# A nanobody against a DUF1488 domain-containing protein

Target, a DUF1488 domain-containing protein from Gammaproteobacteria: MNQSIIFPDIQDWDEENQSITFPAQQSGALIECVMSIEELSRLAGKEIKEGDQALVIFSELRFDIEELAEELIEEEEYDSSNRIQIKVL

Starting nanobody, numbered sequentially along its chain: EVQLVESGGGLVQAGGSLRLSCAASGFTVSKNLMGWYRQAPGKQRVVVASIFKRGPTVYPDSVKGRFTISRDNAKNTVYLQMNSLKPEDTAVYYCAKRGLRSGPAAHWGQGTQVTVSS

Predicted complex (target, then binder):
């Protein structure tokens, strides 16, 4: 019953998919999480157009984004590639 | 035991307002991501408002500017203020804790019916 999820302080910008990827770790297993620039803009309440800007805003909102990831993992909302797509709504 | 009790629905004319309430027990509202959802007949349940632990609120474009989610932490209650209601807003409205919306631990209340007549 004690399932801890931790997030290493690592993130990467994916230019092709216009998204930020970051890992979650649950019971030693790594889970890839994906936050699109569109979803990040929705959470931030402002338009984000560039990767450098996205990484800064991601860092400012990281706690909220990690909590979204935790809840999606808890709901078992993996995509077909076993990744967690962050959904603000 | 987690319980979610929605109330405040009813019949209202287009352009009117309603305020929904969600009394929660078994967990602390202020320590969780909370949301309001709606389900029209024959449609999937969709989110209409979320409130984050730290206070930010998020809305889909279909209700932004018309709906406002809020909470009263002392009463362990979440609210949805709905203004400028349209017939398209007709649905059963539910509140939920994120993390309990789907999967093996899914938990939903009975919901409250909102009907908007033209």
């Amino acid at each position: 019953m004690n399932q801890s999820i931790i997030f290493p302080d690592i993130q990467d910008w994916d230019e092709e998919n216009q998204s930020i990827t970051f890992p979650a770790q649950q019971s030693g297993a790594l889970i890839e999480c994906v936050m699109s620039i569109e979803e990040l803009s929705r959470l931030a309440g402002k338009e984000i157009k560039e990767g450098d800007q996205a990484l800064v805003i991601f860092s400012e909102l990281r706690f909220d984004i990690e909590e979204l990831a935790e809840e999606l993992i808890e709901e078992e909302e993996y995509d077909s590639s076993n990744r967690i797509q962050i959904k603000v709504l | 035991e987690v319980q979610l009790v929605e109330s405040g629905g009813g019949l209202v004319q287009a352009g009117g307002s309603l305020r929904l309430s969600c009394a929660a027990s078994g967990f602390t509202v202020s320590k969780n991501l909370m949301g309001w959802y709606r389900q029209a007949p024959g449609k999937q349940r969709v989110v209409v408002a979320s409130i984050f632990k730290r206070g930010p609120t998020v809305y889909p474009d279909s209700v932004k500017g018309r709906f406002t989610i809020s909470r009263d932490n002392a009463k362990n209650t979440v609210y949805l203020q709905m203004n400028s209601l349209k017939p398209e807003d007709t649905a059963v409205y539910y509140c939920a804790k994120r993390g309990l919306r789907s999967g093996p631990a899914a938990h939903w209340g009975q919901g409250t019916q909102v009907t908007v007549s033209s």

All structures and binding outcomes here are predictions from modeled complexes, not measurements.

## The three CDR loops

Problem: Is predicted binding to the target lower or higher after F52H in the binder's CDR2?

Solution: Lower. Histidine replaces phenylalanine with a smaller, more polar ring. Neither the start nor the mutant can be placed reliably on the target, so contacts cannot explain the decline.

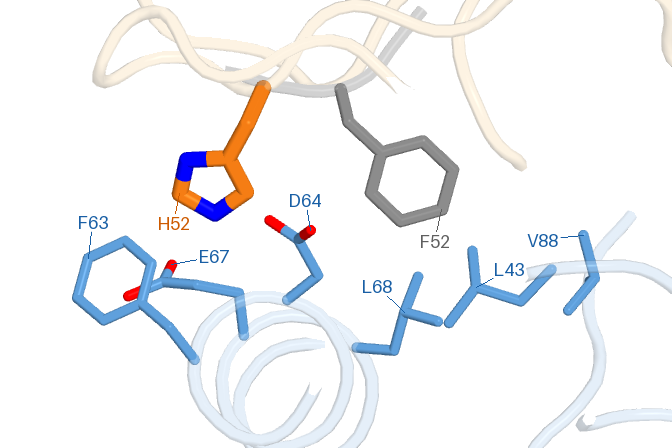
F52H near target L43, D64, L68 and V88, with the old side chain gray, the new one orange and target residues blue. In every panel, a dashed line is a polar contact in that particular model; only those that persist from model to model count as bonds in the text.

Problem: Does R98Y, in CDR3, disrupt the binder's modeled association with the target?

Solution: Yes, association is predicted to suffer. A flexible, positive side chain becomes a neutral aromatic one. The lost charge may matter, but both poses are too uncertain to say.

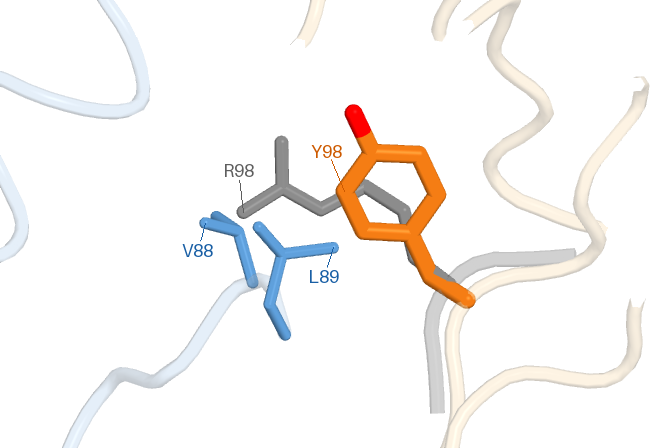
R98Y near target V88 and L89, with the old binder laid onto the new pose.

Problem: Explain whether the CDR2 mutant F52W gains or loses predicted affinity compared with the running best, still the starting design.

Solution: It loses affinity in the model. Tryptophan puts a larger ring system at binder position 52. The extra bulk may be hard to accommodate, but neither design has a pose firm enough to show a cause.

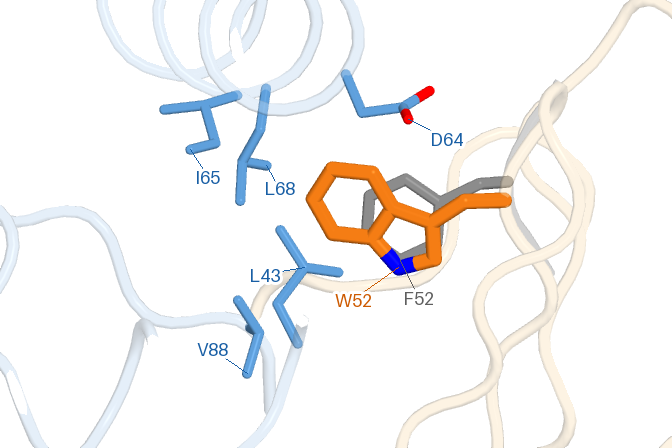
F52W near target L43, D64, I65, L68 and V88.

Problem: Does the CDR1 mutant L33A lose affinity in the model?

Solution: No, computed affinity is about the same. Trimming leucine to a methyl group leaves the binder without a well-defined pose, just as before.

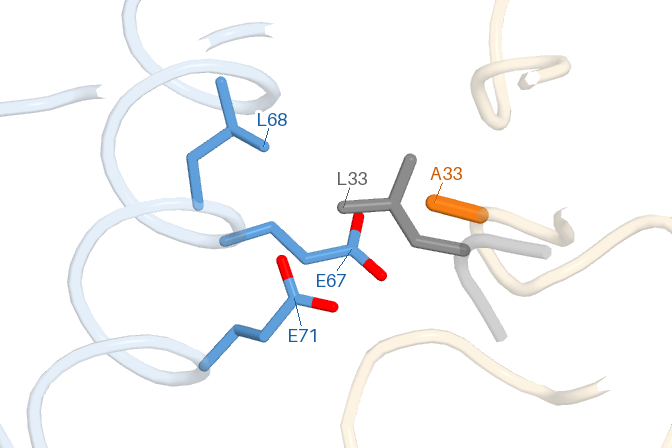
L33A with target E67, L68 and E71.

Problem: Would you keep the L33Y mutant or drop it?

Solution: Either way; predicted binding barely moves, and the placement stays uncertain. Since shrinking and enlarging this side chain both make little difference, binder position 33 seems not to be what limits the starting design. The running best keeps L33.

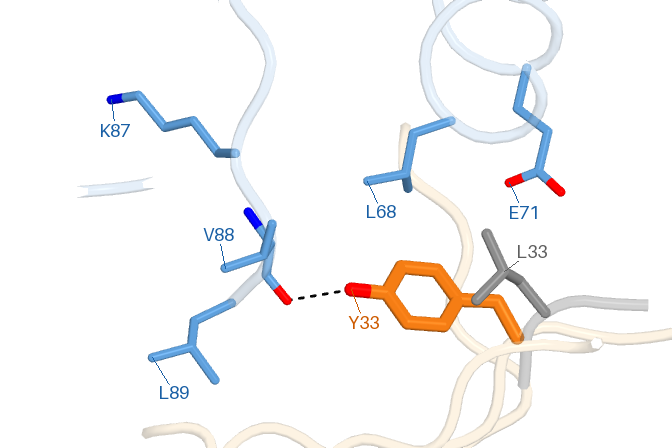
L33Y with target L68, E71, K87, V88 and L89.

Problem: Classify the CDR2 mutant F52L as affinity-enhancing, affinity-reducing or neutral in the model.

Solution: Affinity-enhancing, by prediction. The binder now takes a well-defined pose, with its L52 against D64 and L68 on a target helix. A compact, branched hydrophobic side chain may fit there more easily than the flat rings of phenylalanine, histidine or tryptophan. The F52L mutant becomes the running best.

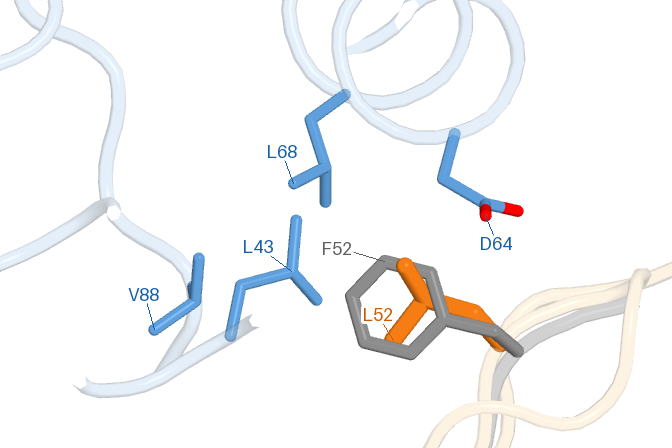
F52L with target L43, D64, L68 and V88.

## Charged side chains in CDR2 and CDR3

Problem: Is computed binding lower or higher after R54L in CDR2?

Solution: Lower. Binder R54 lies against target F63 and D64 and forms a salt bridge with D64. With leucine, the pose becomes uncertain. Leucine cannot pair with a carboxylate, which plausibly accounts for the loss.

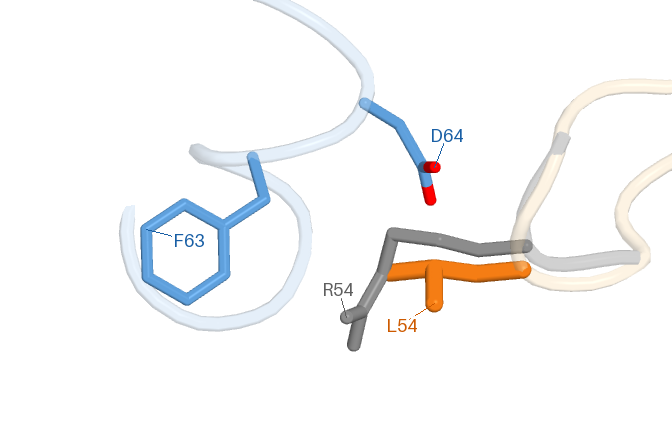
R54L with target F63 and D64.

Problem: Does R101S, in CDR3, disrupt the predicted association?

Solution: No, modeled association is essentially unaffected. Binder R101 has no lasting contact here, and serine only grazes target E77. The salt bridge from binder R98 to target E71 disappears with no evident net cost. The running best keeps R101.

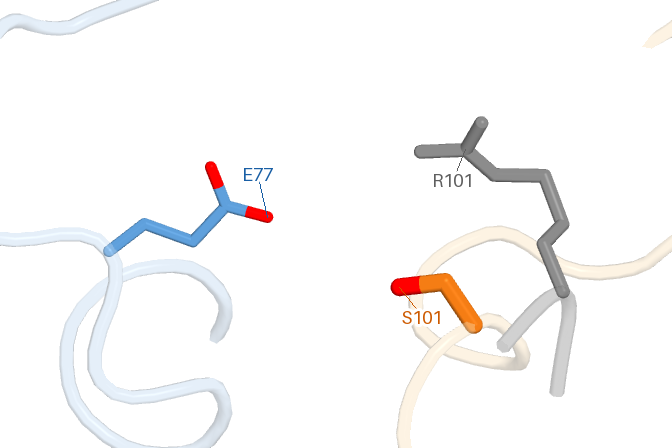
R101S near target E77, with the old binder laid onto the new pose.

Problem: Does K53Y, in CDR2, gain or lose predicted affinity relative to the running best, and why?

Solution: It loses a great deal in the model. Binder K53 rests against target E67, whereas the tyrosine mutant has no dependable placement. A flexible, positive side chain probably suits this acidic neighbor better than a bulky neutral ring.

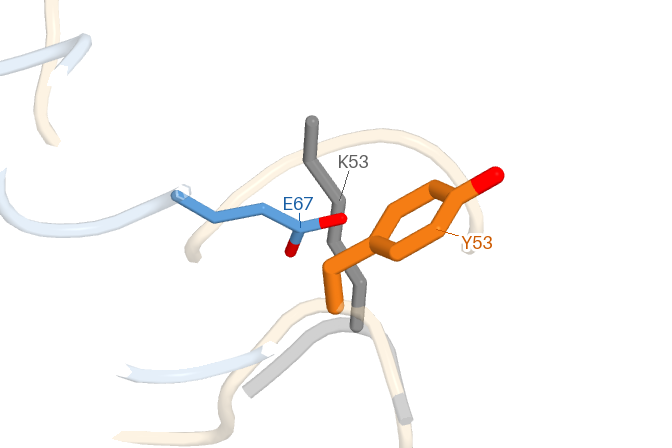
K53Y beside target E67.

Problem: Does the CDR3 mutant R98F lose computed affinity for the target?

Solution: Yes, predicted affinity falls steeply. Binder R98 contacts target E71, forms a salt bridge with it and hydrogen-bonds to the backbone of target K87. Phenylalanine can make neither polar interaction, and the pose becomes unreliable. Together with R98Y, this suggests that an aromatic ring is a poor substitute for arginine's long, polar side chain.

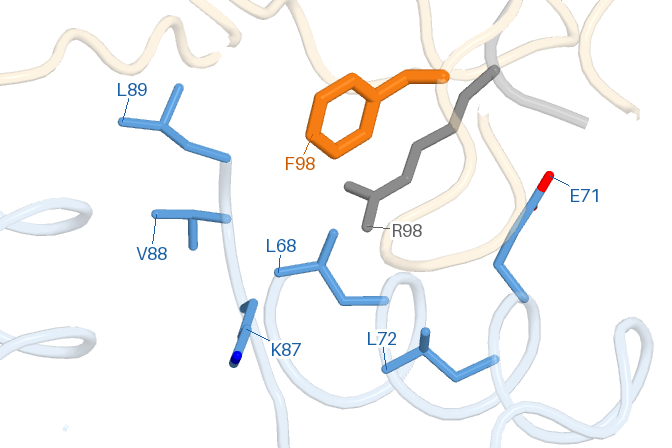
R98F with target L68, E71, L72, K87, V88 and L89.

## Uncharged side chains along CDR2

Problem: Would you keep the Y59V mutant or drop it?

Solution: Drop it; predicted binding suffers. Both tyrosine and valine only brush target R42 and L89, so the contacts do not explain the result. Tyrosine might help support the binder's own structure.

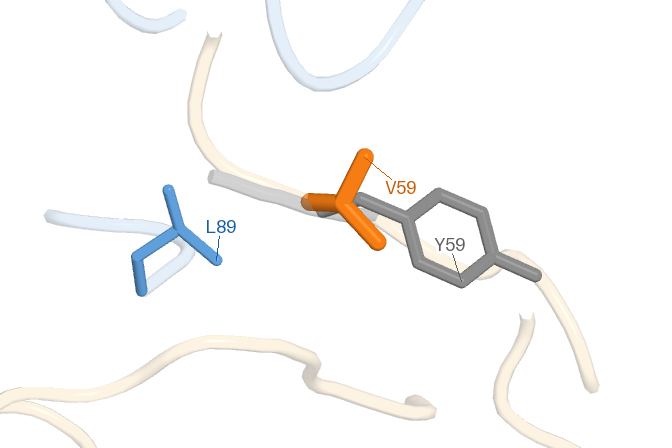
Y59V near target L89.

Problem: Is L52P predicted to be affinity-enhancing, affinity-reducing or neutral?

Solution: Strongly affinity-reducing in the model. Binder L52 sits against target D64 and L68, but with proline no clear pose emerges. Proline has less reach, restricts the backbone and lacks an amide hydrogen, so it may both remove packing and distort CDR2.

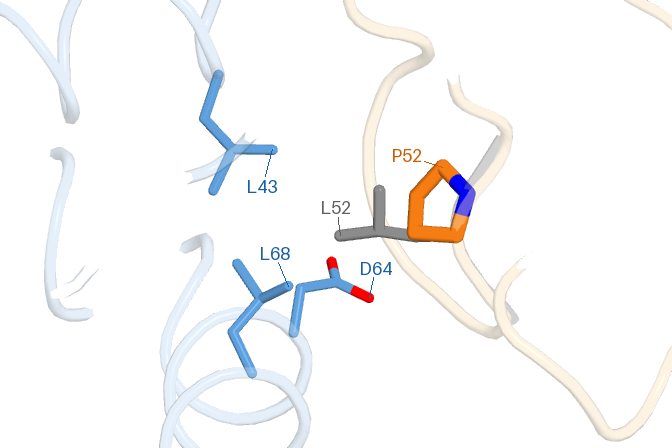
L52P near target L43, D64 and L68, with the mutant laid onto the earlier design's pose.

Problem: Is modeled binding lower or higher after V58W?

Solution: Much lower. Binder V58 nestles among target R42, L43, V88 and L89, while the tryptophan mutant cannot be positioned with confidence. Both side chains are hydrophobic, so the likely trouble is size: an indole may not fit where valine does.

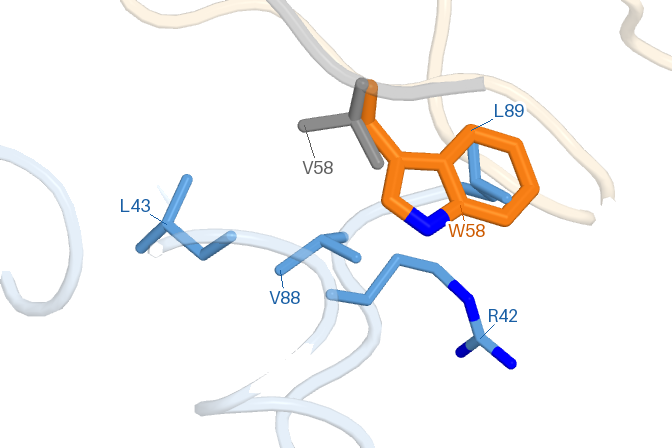
V58W near target R42, L43, V88 and L89, with the mutant laid onto the earlier design's pose.

## CDR3 and the target's glutamates

Problem: Does G99R disrupt the binder's computed association with the target?

Solution: No, predicted association is promoted. Binder G99 makes a backbone hydrogen bond to target E71, whereas arginine only skims target E75. Elsewhere, binder K53 gains a salt bridge with target E71, binder R54 meets target E67, and binder L100 meets target L68. In exchange, binder L52 leaves target D64, and binder R98 loses its salt bridge with target E71 and its hydrogen bond to the target K87 backbone.

The benefit may come from this rearrangement, or from added positive charge near an acidic surface. The running best is now F52L+G99R.

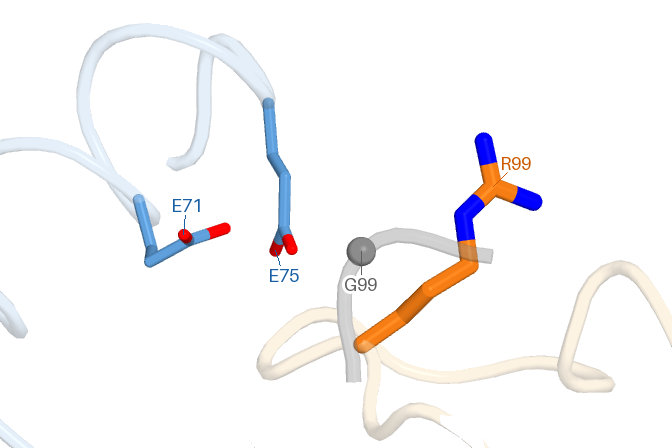
G99R with target E71 and E75.

Problem: With R99 now in the binder, explain whether R101S gains or loses modeled affinity compared with the running best.

Solution: It gains predicted affinity. In this design, binder R101 touches target E75 and E77 and makes a backbone hydrogen bond to E75. Serine gives up E77 but keeps the E75 contacts and adds a side-chain hydrogen bond there. Binder R99 also settles against target E75, while binder R98 loses a hydrogen bond to the target V88 backbone.

The same substitution is neutral without G99R, so the hydroxyl seems to help only when the loop holds it near target E75. R101S joins the running best.

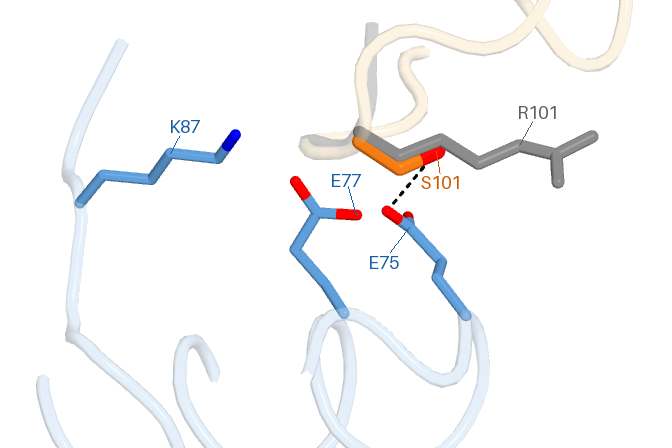
R101S with target E75, E77 and K87.

Problem: Does the S102E mutant lose affinity in the prediction?

Solution: No, it gains computed affinity. Binder S102 makes only glancing contact with target E77, and glutamate has no steady partner, so local contacts offer no explanation. Elsewhere, binder L52 gains contact with target D64 and E67, and binder L100 with target K87, suggesting an indirect effect on how the binder sits. S102E is carried forward.

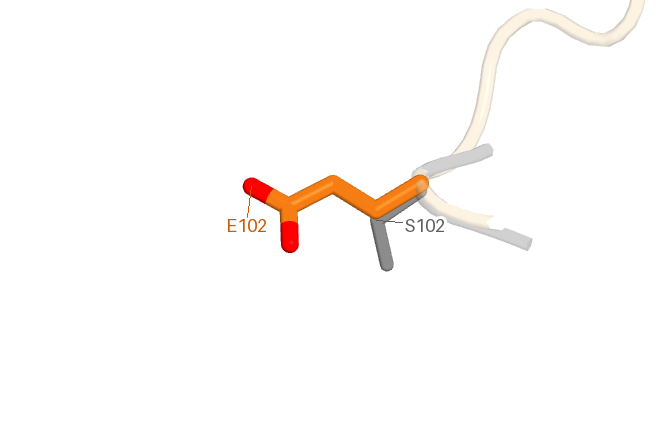
S102E, with no target residue close enough to be drawn.

Problem: Would you keep the S101Y mutant or drop it?

Solution: Drop it; predicted binding suffers badly. Tyrosine retains contact with target E75 and E77 and the backbone hydrogen bond to E75, but loses the side-chain hydrogen bond. Target E67 loses its contact with binder L52 and its backbone hydrogen bond from binder K53, though it gains contact with binder R54. Binder R98 regains its bond to the target V88 backbone. Tyrosine's hydroxyl probably lies too far from the backbone to do serine's job, and its ring may shift the binder.

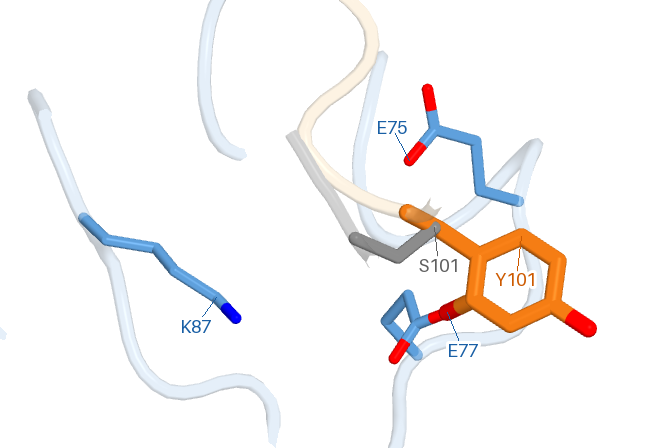
S101Y with target E75, E77 and K87.

## CDR1

Problem: Classify the K31S mutant as affinity-enhancing, affinity-reducing or neutral in the model.

Solution: Neutral; predicted binding hardly shifts. Neither side chain holds a contact with the target, and binder L100 loses touch with target K87 at no apparent cost. The running best retains K31.

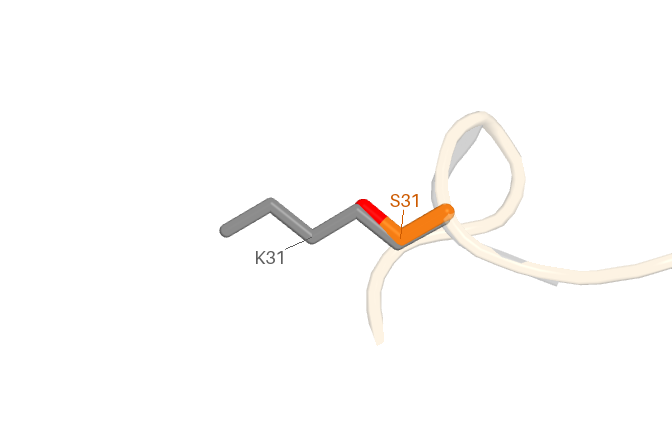
K31S, with no target residue near enough to be shown.

## The whole interface

The best design of the series is F52L+G99R+R101S+S102E, which has a confidently modeled interface and is predicted to bind far better than the start.

Its sequence is: EVQLVESGGGLVQAGGSLRLSCAASGFTVSKNLMGWYRQAPGKQRVVVASILKRGPTVYPDSVKGRFTISRDNAKNTVYLQMNSLKPEDTAVYYCAKRRLSEGPAAHWGQGTQVTVSS

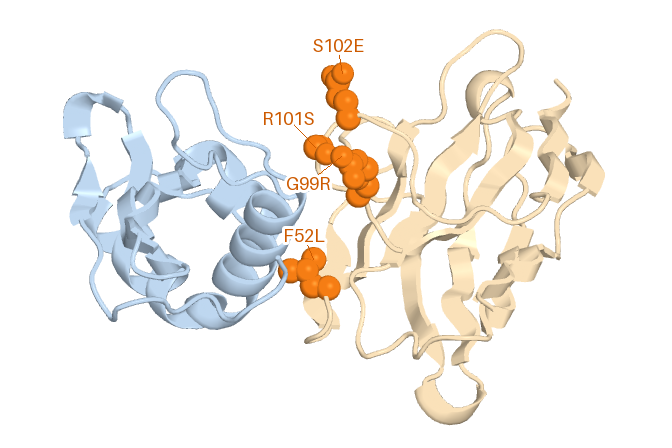
The final complex, with the target pale blue, the binder pale orange and the side chains of F52L+G99R+R101S+S102E as orange spheres.

What does this target want from a binder? The predictions favor compact hydrophobic side chains on its nonpolar patches, with positive or hydrogen-bonding groups beside its acidic helical surface.

In the binder's CDR2, they favor leucine at 52 against target D64, E67 and L68, and long, basic side chains at 53, beside target E67, and at 54, beside target F63 and D64. Binder P56 also meets target D64. A small branched residue suits binder position 58, among target R42, L43, V88 and L89, while framework residues V47 and P60 of the binder also touch target L89.

In CDR3, they favor arginine at 98, which ends up against target L89, and at 99, against target E75. Binder L100 spans target L68, E71, L72 and K87 and makes a backbone hydrogen bond to target E75. With binder R99 present, a small hydrogen-bond donor at 101 engages that same glutamate. Glutamate at binder position 102 appears to help indirectly.

The predictions disfavor aromatic rings at binder positions 52, 53, 58, 98 and 101, as well as proline at 52, leucine at 54 and valine at 59.